The target is a putative acetyltransferase from Brenneria, or possibly one domain of it: MIEIRQAGIDDLDTLSDIEMSADQAFKEISELAWIADDSVQHSDLYRKLILLGSCWILVNEKAPIGFLSAEVIENELHIWQLAVCREKQGKGHGRALLEKAIAMAHAYSLSAITLTTFSNVPWNAPFYARMGFNILNEGNISERLKNTLLSEQKSGLPLKWRCAMVYELDNF

The starting design is a minibinder of 76 residues: MEELTEEEVERLAESSSPEEIARFEERLRRNPEYAFLLHRLRQVRADPEERRRYLRDFAELIRESGASGLFRERFR

Folding the sequences together gives this model.
Amino acid sequence: MIEIRQAGIDDLDTLSDIEMSADQAFKEISELAWIADDSVQHSDLYRKLILLGSCWILVNEKAPIGFLSAEVIENELHIWQLAVCREKQGKGHGRALLEKAIAMAHAYSLSAITLTTFSNVPWNAPFYARMGFNILNEGNISERLKNTLLSEQKSGLPLKWRCAMVYELDNF
Amino acid sequence: MEELTEEEVERLAESSSPEEIARFEERLRRNPEYAFLLHRLRQVRADPEERRRYLRDFAELIRESGASGLFRERFR
């Protein structure tokens, strides 16, 4: 019934469709509603991540409804996107995708999972916090993640709206 | 870290040498940034046509990105 598999190149258009559907949730937040109408294409990035093997797609009864795209950078798994079709949100699918990514990162001895997200959007930082991610403060954020946030600012996502988060995979 | 080149990936895609494939996979195993590439490659290993298609797509990615663009971060 529910299956999570690595995405293939033939899934590329499907990932774009899922992302566009998922972004409709931002219509509920006035300052972020423009995201639902943003037509920016990420196909080159997703193609790279698919071929590196770090994109997973969630299929429910043969219908693709969610995906997680990620990249291994410096022994850490960085999540670029976690998206679930708007009509399928709030049903545990995002959790299932993230649990798969955590299991795979553990199986391949990666040291952490990282991401950047909106600090105050309920399905963003608060969701990741419930999954065991911690917000990184100025004193412990890596240069790589600082640069990621700065790049987002140049693309129209102010630093004050965003945070970096980490899930550590070791016992310490 | 050694950079993968379009030429070597294309040559591997056309190869049926178990020894050449095993050496390539061992090289990938030593670099965690290729962990999920290696995982994917192992999943398609039983289907030579799917494996060949996958490796050709990856070689094309290298060509389109320029080899330095795809893996530039490792050498900064």

All structures and binding outcomes here are computational predictions, and none has been measured experimentally.

The site has two main parts. Phe36, on the binder's third helix, occupies a largely hydrophobic pocket whose lining includes target Trp56, Val72, Met104, Tyr108 and Leu110. The binder's fourth helix lies against target Leu51 and Leu52, with flanking salt bridges to target Asp10 and Arg47. Each mutant is made from, and compared with, the best design so far, called the working design.

The first mutant changes Pro32 to Val, Phe36 to Ile and Glu64 to Tyr, and predicted binding is much weaker. The binder cannot be placed reliably, so its new contacts are unknown. Losing the ring in the pocket or the salt bridge from Glu64 to target Arg47 could each contribute.

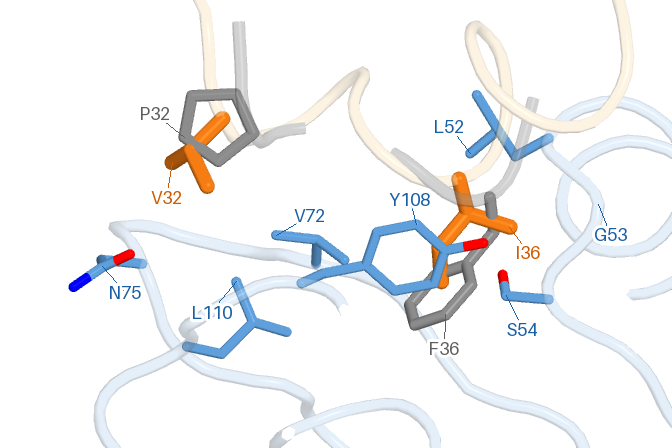
Phe36 to Ile and Pro32 to Val near target Val72, Tyr108 and Leu110, with old side chains gray, new ones orange and target residues blue. The close-ups each come from a single predicted structure, whose polar contacts are dashed; the discussion ignores those that don't recur across predictions.

With Ala35 to Tyr, Phe36 to Tyr, Arg40 to Ser and Glu73 to Tyr, predicted binding is reduced. Again no dependable arrangement emerges. Ala35 and Phe36 both rest against target Tyr108 in the starting design, so two tyrosines may crowd this region.

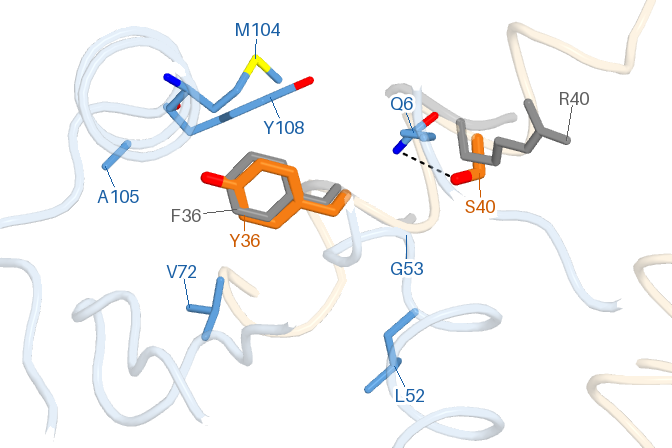
Phe36 to Tyr and Arg40 to Ser near target Gln6, Met104 and Tyr108.

Combining Phe58 to Leu, Glu73 to Pro and Phe75 to Glu improves predicted binding, and this becomes the working design. The contacts do not explain the gain. Leu58 only grazes target Leu51, whereas Phe58 covered both Leu51 and Leu52. In the binder's tail, Pro73 has no lasting partner and Glu75 just brushes target Ser155.

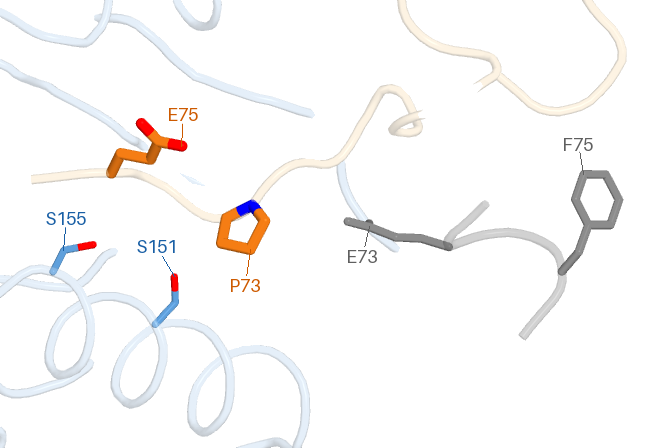
Phe75 to Glu and Glu73 to Pro near target Ser151 and Ser155, with the old binder superposed on the new pose.

Arg40 to Tyr, Asp57 to Glu and Arg74 to Ala leave predicted binding essentially unchanged, and are not retained. Tyr40 keeps the contact with target Gln6 and adds Gly8, while the longer Glu57 reaches target Ile9 and pairs with Arg47. Arg74's hydrogen bond to the backbone of target Trp80 disappears, perhaps offsetting these additions.

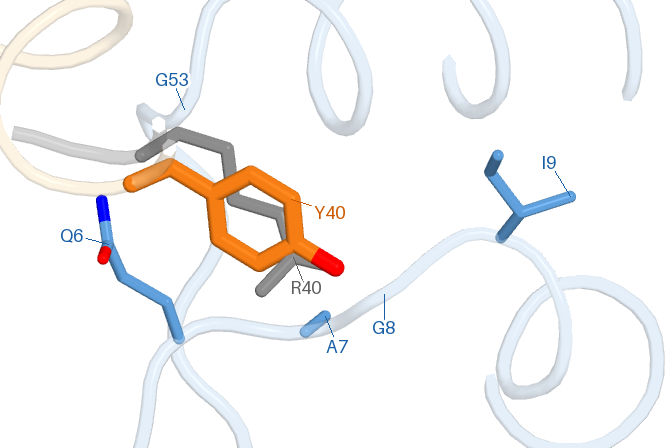
Arg40 to Tyr beside target Gln6 and Gly8.

When Arg40 to Tyr and Asp57 to Glu come with Ala35 to Pro, predicted binding is again about the same, and the working design stands. Glu57 makes the same new contacts and Pro35 reaches target Val72. However, binder Glu33 leaves that valine and Glu60 loses its salt bridge to target Arg47, suggesting an exchange of contacts with little net benefit.

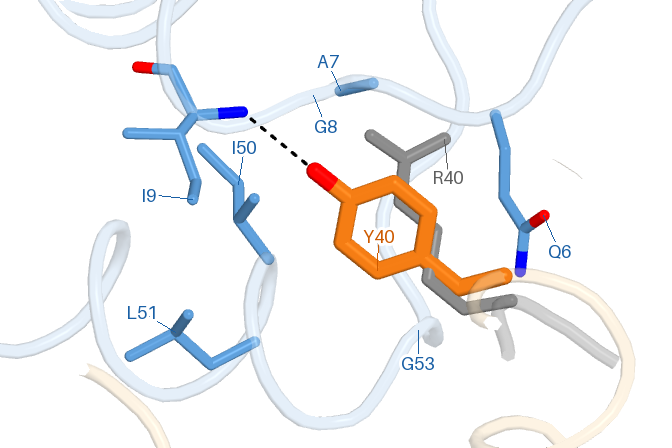
Arg40 to Tyr beside target Gln6 and Ile50.

The set Arg27 to Lys, His39 to Gln, Arg40 to Tyr and Asp57 to Glu is computed to be favorable and is carried forward. Tyr40 meets target Gln6 and Gly8, and Glu57 again takes over from Glu60 at target Arg47. Since this pair brought no gain in earlier combinations, Lys27 or Gln39 may matter. The contacts do not show how: Lys27 makes none, and Gln39 keeps target Gln6 but gives up Met104 and a hydrogen bond to Tyr108.

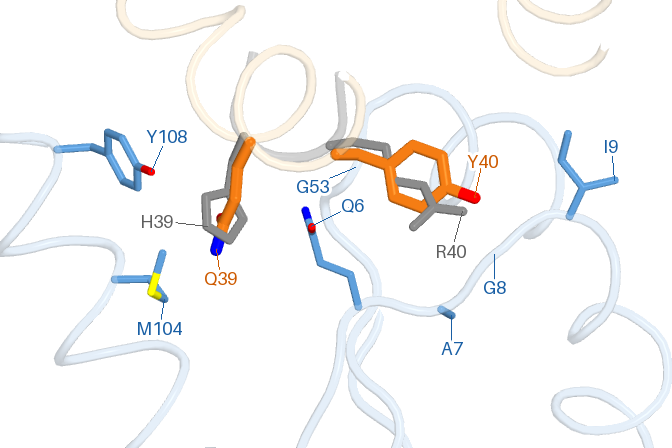
Arg40 to Tyr and His39 to Gln near target Gln6, Gly8, Met104 and Tyr108.

Predicted binding falls sharply with Glu33 to Phe, Tyr54 to Leu and Phe71 to Met. The binder docks differently, with Phe33 entering the pocket used by Phe36 and Met71 moving from target Leu52 toward Trp80. Leu54 loses the tyrosine's packing and its hydrogen bond to the backbone of target Leu51. A second phenylalanine near the pocket may encourage a competing, poorer arrangement.

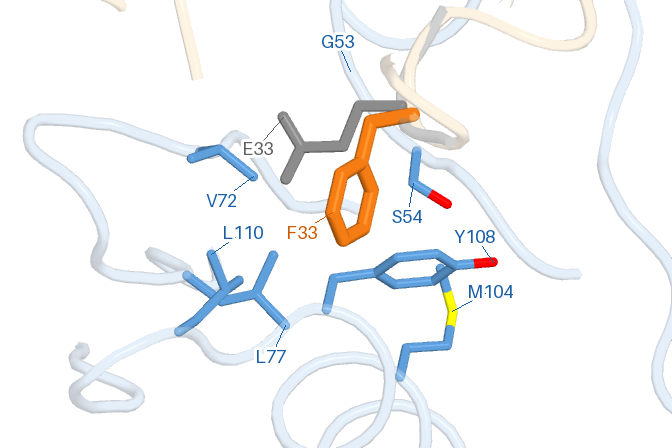
Glu33 to Phe among target Val72, Met104 and Tyr108, with the old binder superposed on the new pose.

Leu41 to Phe, Ser65 to Ile and Ala67 to Pro give stronger predicted binding and enter the working design. None of the old residues contacts the target steadily, and of the new ones only Ile65 skims it, at Lys48. Binder Gln43 gains a hydrogen bond to target Gln6, so the benefit may be indirect, through the binder's own shape.

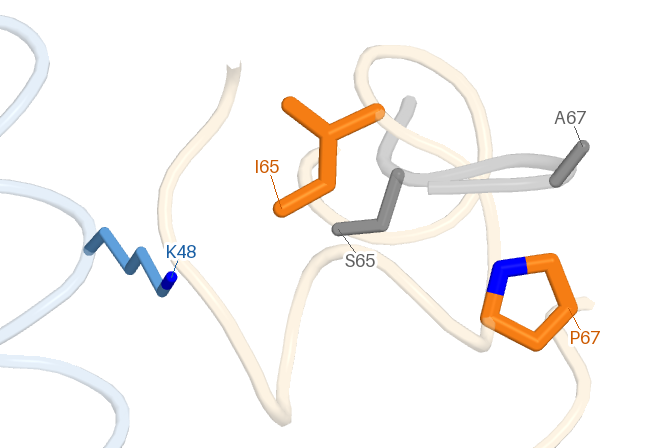
Ser65 to Ile and Ala67 to Pro near target Lys48.

Changing Pro32 to Tyr, Phe36 to Glu and Gln39 to Leu is computed to be highly unfavorable. The binder shifts, Glu36 keeps none of the pocket contacts, and Leu39 cannot make the glutamine's hydrogen bond to target Gln6. The cost of burying a carboxylate among hydrophobic side chains is a likely contributor.

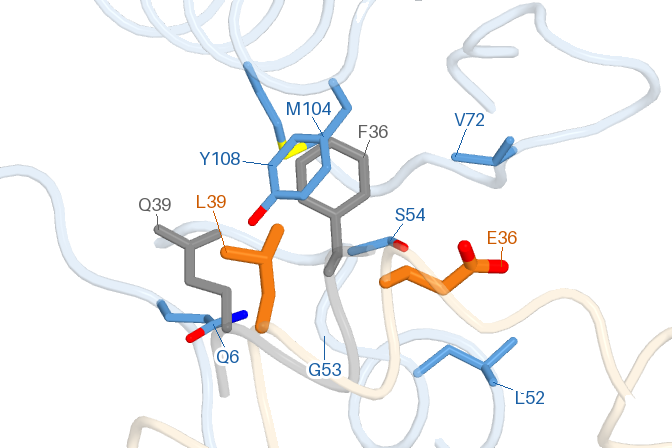
Phe36 to Glu and Gln39 to Leu near target Gln6, Val72 and Tyr108.

With Asn31 to Ile, Glu50 to Arg and Arg74 to Ala, predicted binding is improved, and all three are kept. Positions 31 and 50 make no steady contact before or after. Arg74 has by now no stable partner either, whereas Ala74 sits against target Trp80 and forms a backbone hydrogen bond to target Glu71. A small side chain may let the tail settle closer, although the same alanine made no such contacts in an earlier background.

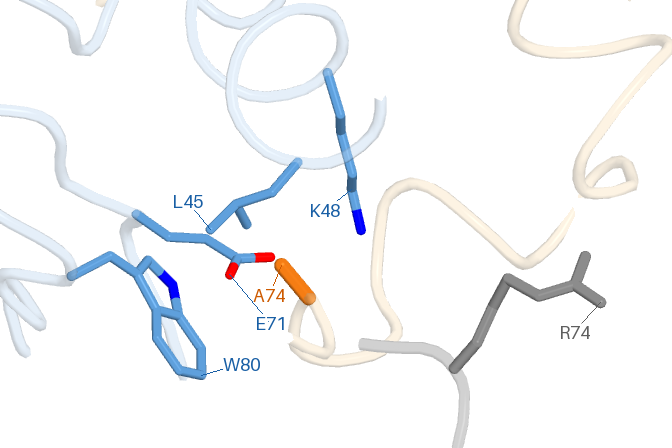
Arg74 to Ala near target Glu71 and Trp80, with the old binder superposed on the new pose.

Glu57 to Trp, Leu61 to Tyr and Leu70 to Glu greatly weaken predicted binding. Both rings lie against the target helix bearing Leu51, but position 57 loses its salt bridge to target Arg47. Glu70 drops the leucine's light contacts, and binder Gly69 and Arg72 lose their backbone hydrogen bonds to target Lys48. Added bulk apparently does not compensate for these polar links.

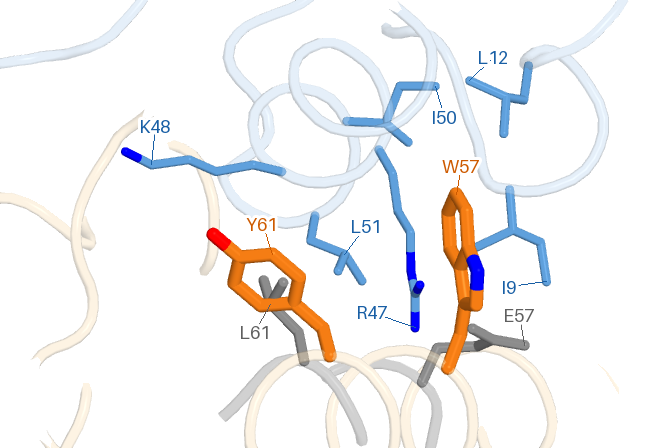
Glu57 to Trp and Leu61 to Tyr against target Arg47, Lys48 and Leu51.

For Tyr34 to Glu, Phe36 to Tyr and Arg76 to Pro, predicted binding is also far weaker. Glu34 loses the tyrosine's contact with target Leu52, and Pro76 touches target Ser151 but lacks the arginine's packing and hydrogen bond at Trp80. Tyr36 stays in the pocket, where its hydroxyl may be poorly accommodated, though its effect cannot be separated from the other losses.

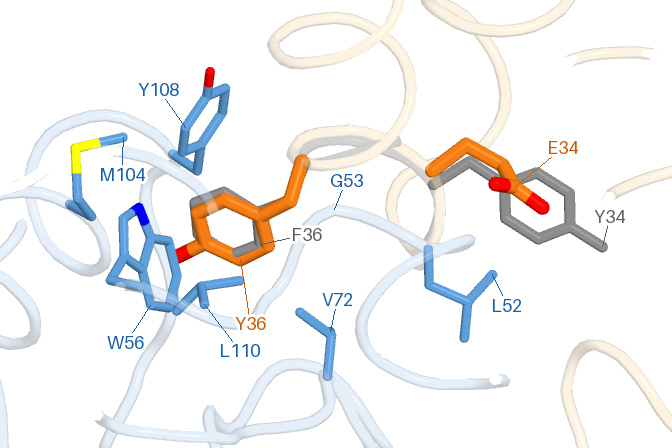
Phe36 to Tyr and Tyr34 to Glu near target Leu52, Trp56 and Tyr108.

A mutant with Gln39 to Phe, Gly69 to Ile and Arg76 to Asp is computed to be strongly unfavorable. Phe39 gains target Met104 but loses the hydrogen bond to Gln6. Ile69 meets target Leu52, but neither it nor binder Arg72 keeps the backbone bond to target Lys48, and Asp76 leaves target Trp80. The tail again appears to lose its anchoring.

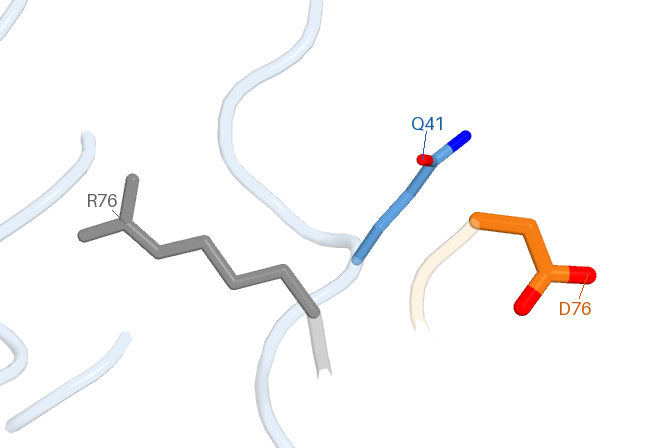
Arg76 to Asp near target Gln41, with the old binder superposed on the new pose.

Arg23 to Ala, Ala35 to Pro and Ser68 to Glu strengthen predicted binding and are adopted. Positions 23 and 68 remain without steady contacts, and Pro35 touches target Tyr108 as the alanine did. Neighboring Tyr34 gains a hydrogen bond to target Ser54 and packing against Ser54 and Glu71. Proline may help orient this loop, although it brought no net gain in its earlier combination.

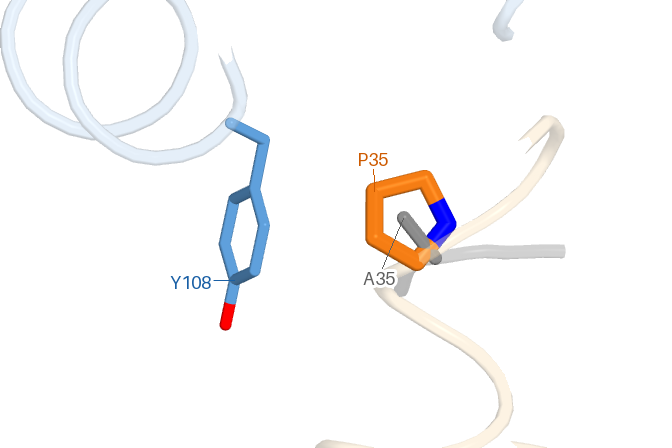
Ala35 to Pro beside target Tyr108.

After Val44 to Ile, Ala46 to Asp and Arg56 to Glu, predicted binding is reduced. None of these positions contacts the target steadily in either form. Binder Tyr34 loses its new contacts with target Ser54 and Glu71, suggesting an indirect effect whose route is unclear.

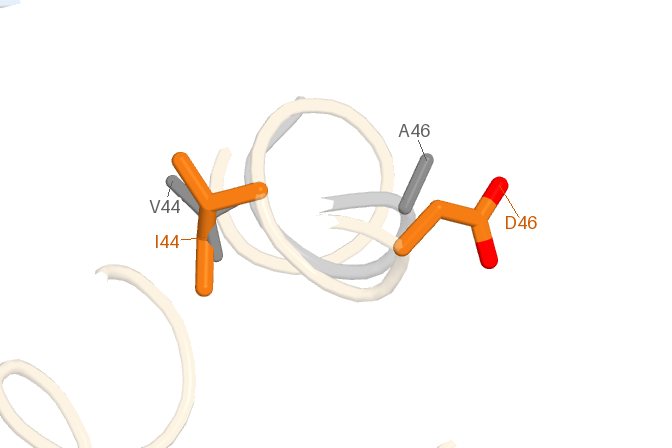
Val44 to Ile and Ala46 to Asp, with no target residue near enough to be drawn.

The best design overall is the working design completed by Ala23, Pro35 and Glu68: MEELTEEEVERLAESSSPEEIAAFEEKLRRIPEYPFLLQYFRQVRADPERRRRYLRELAELIREIGPEGLFRPAER

Its predicted binding is much stronger than that of the starting design, and its interface is modelled with confidence.

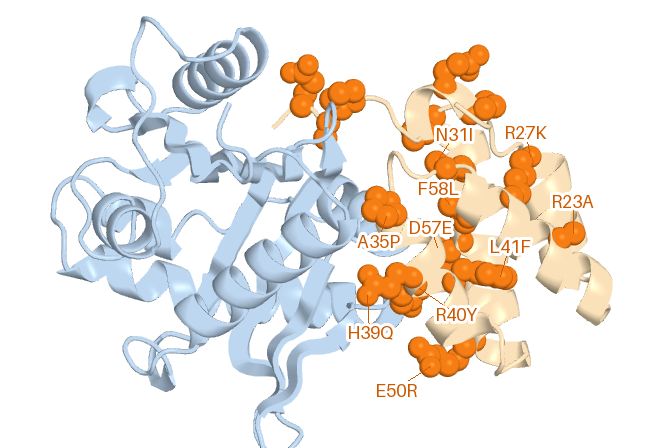
The final complex, with the target pale blue, the binder pale orange and side chains that differ from the start as orange spheres.

Because the substitutions came in groups, preferences at single positions remain inferences. The predictions favor phenylalanine at binder position 36, in the pocket around target Trp56 and Tyr108, as every mutant carrying Ile, Tyr or Glu there fares worse. Nearby, they favor Tyr34 against target Leu52 and Ser54, a compact residue at 35, and Gln39, Tyr40 and Gln43 around target Gln6. On the fourth helix, Tyr54 and Leu61 supply nonpolar surface for target Leu51, acidic residues at 57 and 64 pair with target Arg47, and Arg53 pairs with target Asp10. In the tail, the favored pattern has Gly69, Leu70 and Arg72 offering their backbone to target Lys48, with Ala74 and Arg76 against target Trp80. The predictions argue against charge in the pocket, a competing aromatic residue at 33, large rings at 57 and 61, and acidic replacements at 34, 70 or 76.